Student: The target is the GxxExxY protein from Flavobacteriaceae.
Target sequence: MSYSREQIEEKIELTIDELYEKDSEIIFETYNLHERSITHRFALYLEKHFADQDYVVDVEYNRMLNDYGEDIIGNEIGKRLDFEKYGKEASAVYPDVIVHKRNTTDNLLEIEMKMQWKNSKKEFDLIKINEYLSQLDYQFGVYLELAENRNECQVNFGPFEIN
Starting binder: MKKKEDMTYEEAKEELLKNIKEAKKTIKEDPKKEFPLLRMLSVSFDVVDDGIDYMLEEGEEVPKEDIKLRQKADDAIKEVVEEGDKAQ

Here is the predicted structure of the unmutated complex.
């Protein structure tokens, strides 16, 4: 509990600032890059804001599968959601970006990113955030909407009302 | 490269696997090619990613090889981004 919500929000806002300053060409929809490319660039810039605390930033982290697609033990340390009630296997549900300490239950921040120029469903992303907060005790869950213009980007903290 | 609407899911899987191998090789040889390689990966990865998400939303079983391919694509993108950033 070393961070306030305001400190987390500031770190995210600074990260977005850096992304738009350095990587504006990949933000615009005319480049048609996969969302994961943008996500990895964002994570690269986010990491510096946690460098003094042993937190790591991971993208699409679900190390429940090894290099051969075999399940391994990850849920024992609180890293894998149970999505059975939504009819989904946990091995296929990944967070966009997390800030955490690997191999521990110290789960600081979970972010689901939406690029407004991409066709994706918001409702499932909000459900994921709520479940990371409730099942895995993430301290903060954020729905991040990236827009073509930096000033239209939105940072919204969960939990979210789904109905 | 084919546009997203012109590519079947099975075609995208084959193309993505090929492009992953090319991207990982090329970025090591020429890190300044980060964005061209990210563009090369994007179309087929979008189709594969969308197809897996569709199966998950419909409650269908996603083949483990498809999940692994998505993970390999993500790992390749990470490598391309990291190598490209180091060269800057």

Tutor: Every structure and every effect on binding here is computed, from how a structure prediction model rates the interface, and none is measured.

Student: Round one is p.Leu38Ala. Leu38 is on the binder's helix 2, resting against the target's Leu33 and Ser37. What does trimming it do?

Tutor: Predicted affinity hardly moves, so the starting design stays as the template. Ala38 only grazes Leu33 and Ser37. Elsewhere, binder Arg70 now lies against target Tyr94, and binder Asp75 forms a salt bridge with target Arg63. Those gains may offset the lost bulk.

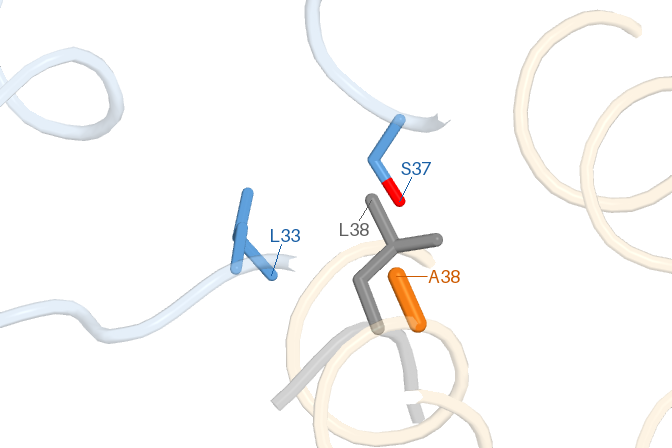
p.Leu38Ala with target Leu33 and Ser37; the old side chain is gray, the new one orange and the target's residues blue. Here and below, any dashes link polar atoms that lie close in one sampled model; some don't hold up in repeat predictions, and the text doesn't count them.

Student: Next, p.Phe45Tyr. Phe45, also on helix 2, sits against the target's His34 and Arg36. The change adds one hydroxyl to the ring.

Tutor: It is computed to be unfavorable, and the template stays. Yet Tyr45 keeps both neighbors and adds hydrogen bonds to target Arg36 and Arg63. Nearby, binder Ser42 loses its packing on His34, and binder Asp74 loses its packing on Arg36 and its hydrogen bond to His40. The contacts don't settle why the balance tips this way, but new hydrogen bonds alone evidently don't guarantee a better prediction.

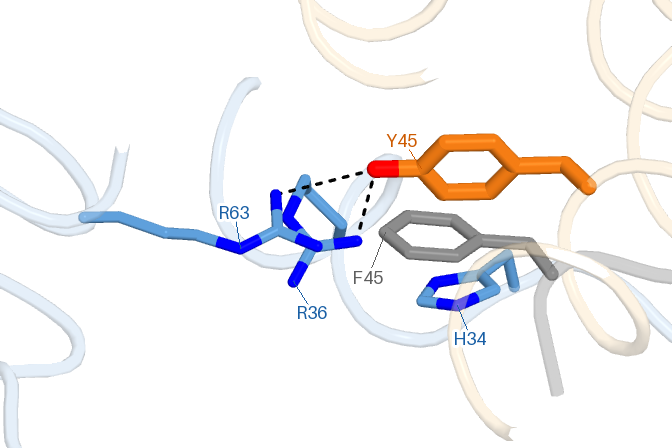
p.Phe45Tyr with target His34, Arg36 and Arg63.

Student: Round three pairs p.Phe45Asn/p.Val81Asn. Phe45 is as before; Val81, on helix 3, packs against the target's His40 and Arg41. Both greasy side chains become polar amides.

Tutor: The modelled interaction gets weaker, so neither change is kept. Asn45 still touches His34 but not Arg36. Asn81 hydrogen-bonds to Arg41 and no longer reaches His40. Losing nonpolar surface at two places is a likely cause, though the pair can't tell us which position matters more.

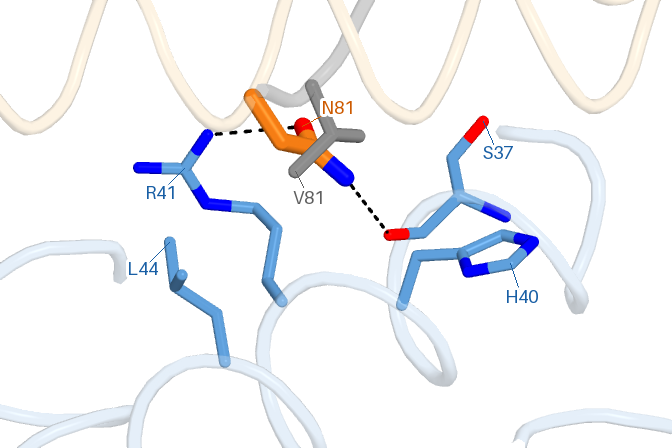
p.Val81Asn, one of the round's two changes, with target Ser37, His40, Arg41 and Leu44.

Student: Then p.Phe45Lys, on the same template. The ring that meets His34 and Arg36 gives way to a long, positively charged chain.

Tutor: This is predicted to diminish binding, and the template is unchanged. Lys45 makes no lasting contact with the target, and the whole binder settles into a shifted pose. Binder Arg39 and Ser42 both lose their hold on Leu33. A positive charge facing target Arg36 probably meets repulsion, where the neutral ring did not.

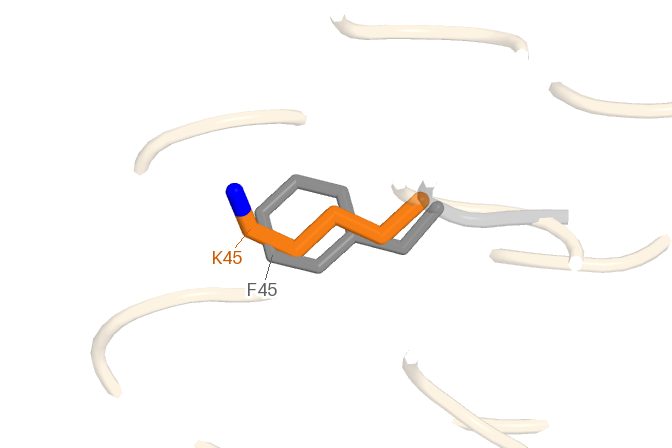
p.Phe45Lys, with the old binder laid onto the new pose; no target residue is close enough to be drawn.

Student: Now p.Leu56Trp/p.Ile77His. Leu56, near the end of helix 2, touches the target's Ala92. Ile77, on helix 3, nestles among Arg36, Ser37 and His40.

Tutor: Predicted affinity falls, and the template stays put. Trp56 finds no stable partner on the target. His77 hydrogen-bonds to Ser37 and still packs on His40, but gives up Arg36. A likely factor is that a polar ring replaces a nonpolar side chain at 77, though the change at 56 may share the blame.

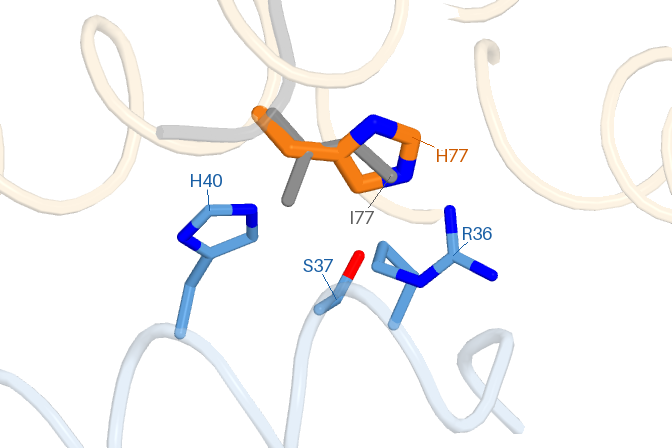
p.Ile77His, one of the round's two changes, with target Arg36, Ser37 and His40.

Student: Round six is p.Lys68Tyr/p.Gln88Glu. Lys68, on helix 3, lies along the target's Asp67. Gln88, in the tail at the end of the chain, just brushes Arg41.

Tutor: The computed effect on binding is close to nil, so the template carries on as it was. That is despite a richer set of contacts: Tyr68 packs on Leu65 and Asp67 and hydrogen-bonds to the backbone of Asp67, while Glu88 forms a salt bridge with Arg41. Perhaps these edge contacts are too exposed to water to add much.

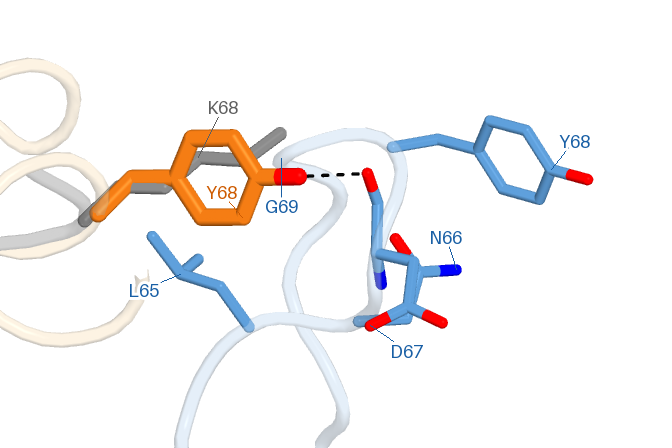
p.Lys68Tyr, one of the round's two changes, with target Leu65, Asn66, Asp67, Tyr68 and Gly69.

Student: Next comes p.Arg39Asn/p.Asp74Arg. Arg39, on helix 2, packs on the target's Leu33. Asp74, on helix 3, has a salt bridge with Arg36, a hydrogen bond to His40 and packing against Arg36 and Glu60.

Tutor: The pair is computed to be unfavorable and is dropped. The model no longer places the binder reliably, so there are no new contacts worth reading. Arg74 would put a positive charge where Asp74 had been pairing with target Arg36, which plausibly hurts. The share due to Asn39 is unknown.

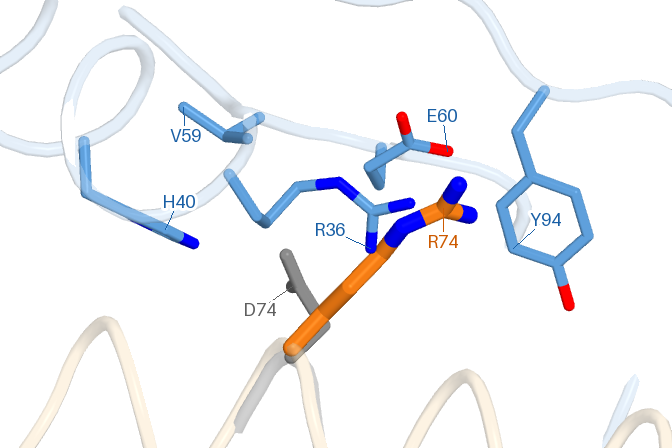
p.Asp74Arg, one of the round's two changes, laid onto the earlier pose, with target Arg36, His40, Val59, Glu60 and Tyr94.

Student: Round eight: p.Gly59His. Gly59 is in the loop between helices 2 and 3, with only a faint touch on the target's Gly87.

Tutor: The modelled interaction stays about as strong as before, and the template is kept. His59 makes no lasting contact either. A position that scarcely meets the target has little to lose or gain, which fits the result.

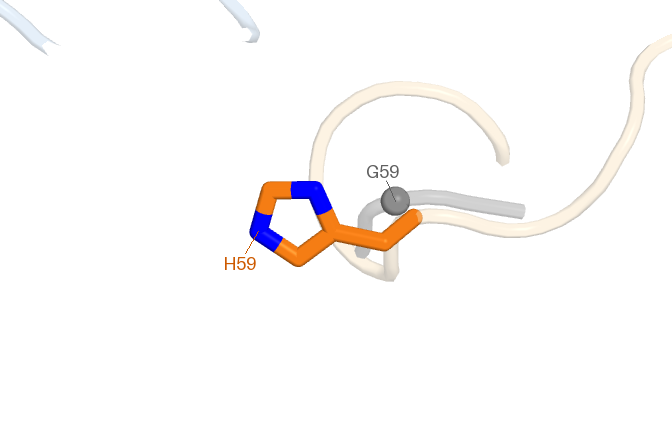
p.Gly59His, with the old binder laid onto the new pose; no target residue is close enough to be drawn.

Student: Position 45 returns in p.Phe45Asn/p.Asp46Glu. Phe45 still packs on His34 and Arg36, while its neighbor Asp46 lightly touches Asn32, His34 and Lys118.

Tutor: Predicted affinity is essentially unchanged, so the template holds. Asn45 keeps His34 and loses Arg36, while the longer Glu46 now packs on His34. Binder Phe35 also reaches Asp23, and binder Asp53 pairs with Arg63. These additions may make up for the missing ring. So Asn45 isn't always costly, and the loss in round three can't simply be pinned on it.

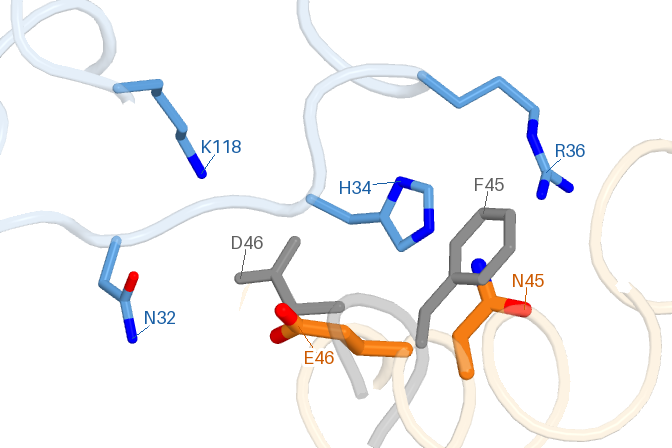
p.Phe45Asn/p.Asp46Glu with target Asn32, His34, Arg36 and Lys118.

Student: Then p.Lys78Tyr. Lys78, on helix 3, packs its chain against the target's His40. An aromatic ring takes its place.

Tutor: Here the modelled interaction gets much weaker, and the template remains. The model finds no placement it can stand behind, so the new side chain's contacts can't be described. A bulky, rigid ring may not fit where a flexible chain does, but that is only a guess.

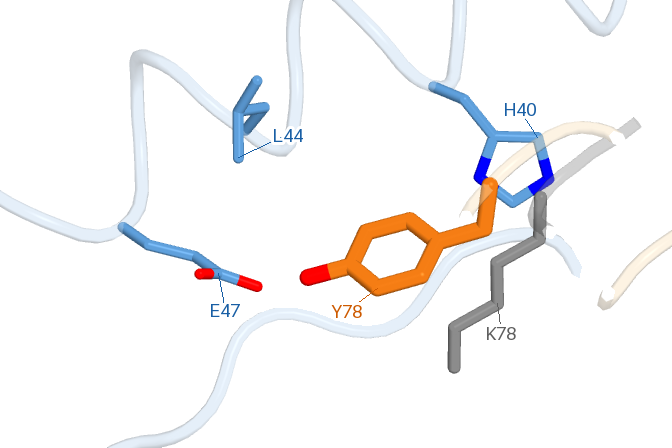
p.Lys78Tyr with target His40, Leu44 and Glu47.

Student: Round eleven is p.Lys64Arg, at the start of helix 3. Lys64 has no steady contact with the target, and the positive charge is kept.

Tutor: It is predicted neither to boost nor to diminish binding, so the template doesn't change. Arg64 does gain a salt bridge with target Asp67, and binder Val81 now packs on Leu44. As in round six, a new charged contact at the edge seems to bring little.

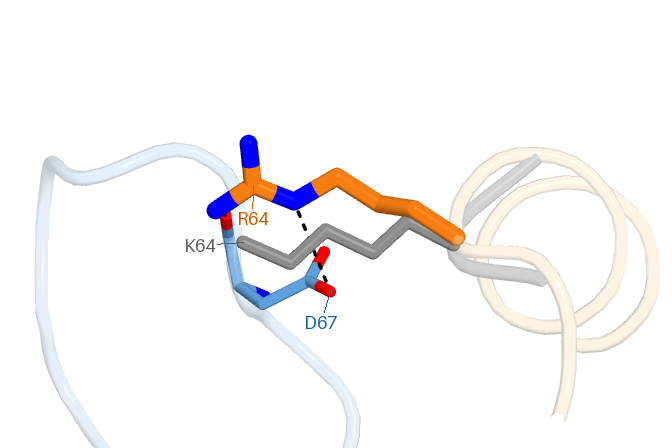
p.Lys64Arg, with the old binder laid onto the new pose, and target Asp67.

Student: Now p.Phe35Tyr/p.Asp53Asn, both on helix 2. Phe35 packs on the target's Glu25 and Ile26; Asp53 has no steady contact.

Tutor: Together they are computed to be strongly favorable, and the pair becomes the new template. Tyr35 keeps Glu25 and Ile26, packs on Asp23 too, and hydrogen-bonds to Asp23 and to the backbone of Lys22. Asn53 still touches nothing steadily. The contacts point to Tyr35, whose ring keeps the packing while its hydroxyl adds polar bonds, but neither change is tested alone.

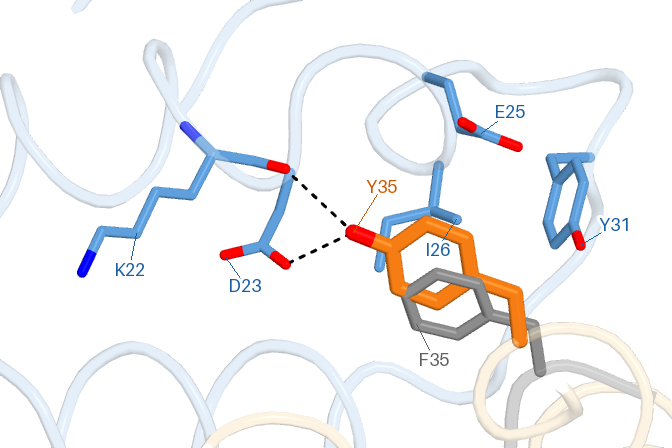
p.Phe35Tyr, one of the round's two changes, with target Lys22, Asp23, Glu25, Ile26 and Tyr31.

Student: On that new template, p.Ile77Met. Ile77 still sits among Arg36, Ser37 and His40. Met is also nonpolar, but longer and unbranched.

Tutor: Predicted affinity falls, and the template with Tyr35 and Asn53 stays. Met77 holds on to Arg36 but loses Ser37 and His40. Since both side chains are nonpolar, shape is the likelier issue: compact, branched Ile seems to fill this spot better.

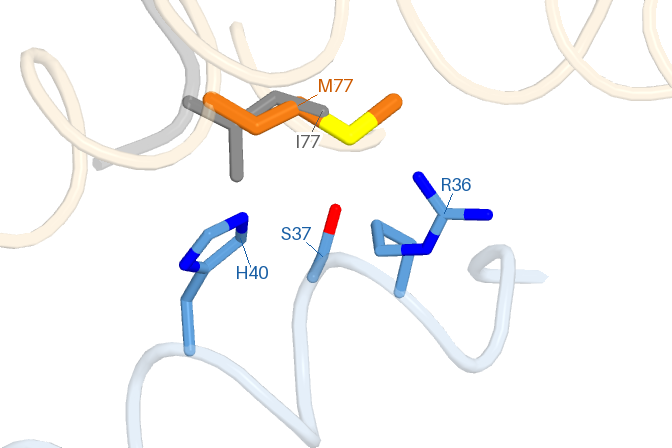
p.Ile77Met with target Arg36, Ser37 and His40.

Student: Round fourteen is p.Arg70Gln. In the current template Arg70, on helix 3, hydrogen-bonds to the target's Tyr94. The change removes its charge and shortens it.

Tutor: This one is predicted to boost binding, and it joins Tyr35 and Asn53 in the template. Gln70 drops Tyr94 and packs on Tyr61 instead. Binder Phe45 and Asp49 also gather around Tyr61, Asp49 with a hydrogen bond. Some contacts go, including Phe45's packing on Arg36. Arg70 sat close to target Arg36 in the starting design, so relief from like charges may contribute.

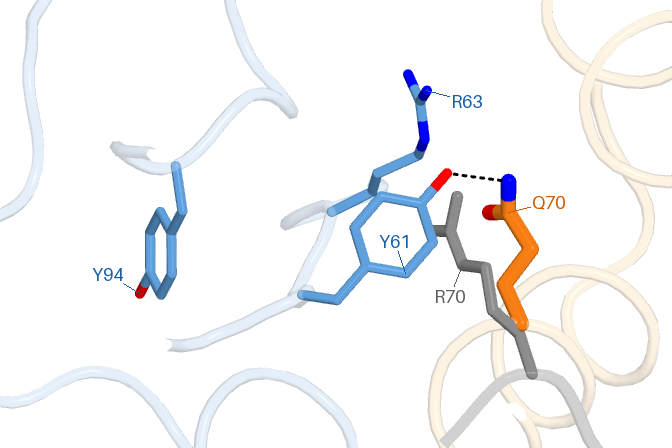
p.Arg70Gln with target Tyr61, Arg63 and Tyr94.

Student: Next, p.Tyr35Asp/p.Arg39Met. Tyr35 hydrogen-bonds to Asp23 and the backbone of Lys22 and packs on Glu25, Ile26 and Tyr31. Arg39 packs on Tyr31 and Leu33.

Tutor: The pair is computed to be highly unfavorable, so the template is untouched. The pose shifts. Asp35 forms a salt bridge with Arg41 but loses all of Tyr35's contacts, and Met39 keeps only Leu33. An acidic side chain is probably a poor match for a patch containing target Asp23 and Glu25. How much Met39 adds to the damage is unclear.

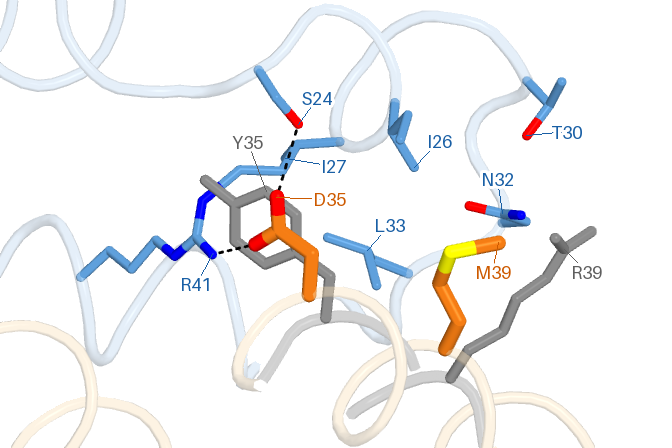
p.Tyr35Asp/p.Arg39Met with target Ser24, Ile26, Ile27, Thr30, Asn32, Leu33 and Arg41.

Student: And p.Phe45Tyr/p.Gln70Asn? Phe45 now packs on His34 and Tyr61, and Gln70 packs on Tyr61.

Tutor: The modelled interaction gets weaker, and the pair is not carried forward. Tyr45 packs on His34 and Arg36 and hydrogen-bonds to Arg36, but leaves Tyr61. Asn70 merely skims Arg36 and Arg63, and Asp49 loses its hydrogen bond to Tyr61. Asn is shorter than Gln, which may explain the lost reach, though Tyr45 could be responsible for part of the drop.

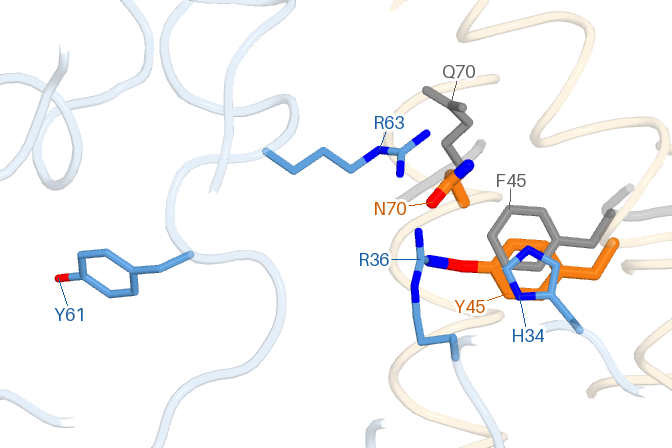
p.Phe45Tyr/p.Gln70Asn with target His34, Arg36, Tyr61 and Arg63.

Student: So which design finishes on top?

Tutor: The template from round fourteen, carrying p.Phe35Tyr, p.Asp53Asn and p.Arg70Gln. Its predicted affinity is far above that of the starting design.
Final binder: MKKKEDMTYEEAKEELLKNIKEAKKTIKEDPKKEYPLLRMLSVSFDVVDDGINYMLEEGEEVPKEDIKLQQKADDAIKEVVEEGDKAQ

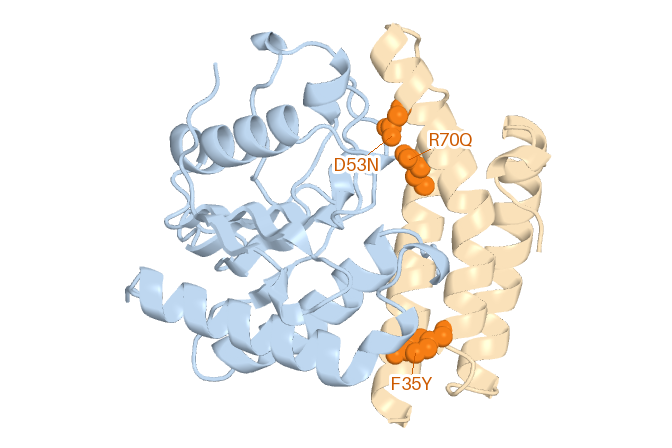
The whole final complex, target pale blue and binder pale orange, with the side chains that differ from the start as orange spheres.

Student: What does this target want from a binder, then?

Tutor: The predictions favor two binder helices laid over target residues 22 to 44, with Tyr61 alongside. Position 35 suits an aromatic ring with a hydroxyl, which can pack on Ile26 and bond to Asp23; the support is strong but comes from paired changes. Avoid an acid there. Position 45 favors Phe beside His34. Lys and Tyr each look worse alone, and Asn breaks even only alongside Glu46.

On helix 3, position 77 wants a compact, branched nonpolar side chain against Ser37 and His40. Position 70 favors neutral Gln, long enough to reach Tyr61. Position 74 appears to want an acid facing Arg36 and His40, though its one replacement came with another change. Keep Lys78, since Tyr in its place is strongly disfavored.

Position 38 tolerates trimming, at least in the starting design. Be wary of adding positive charge near Arg36, and don't expect much from extra contacts at the edge, such as those at 64, 68 and 88. More contacts don't always mean a better prediction, and whether any of these designs really binds remains unknown.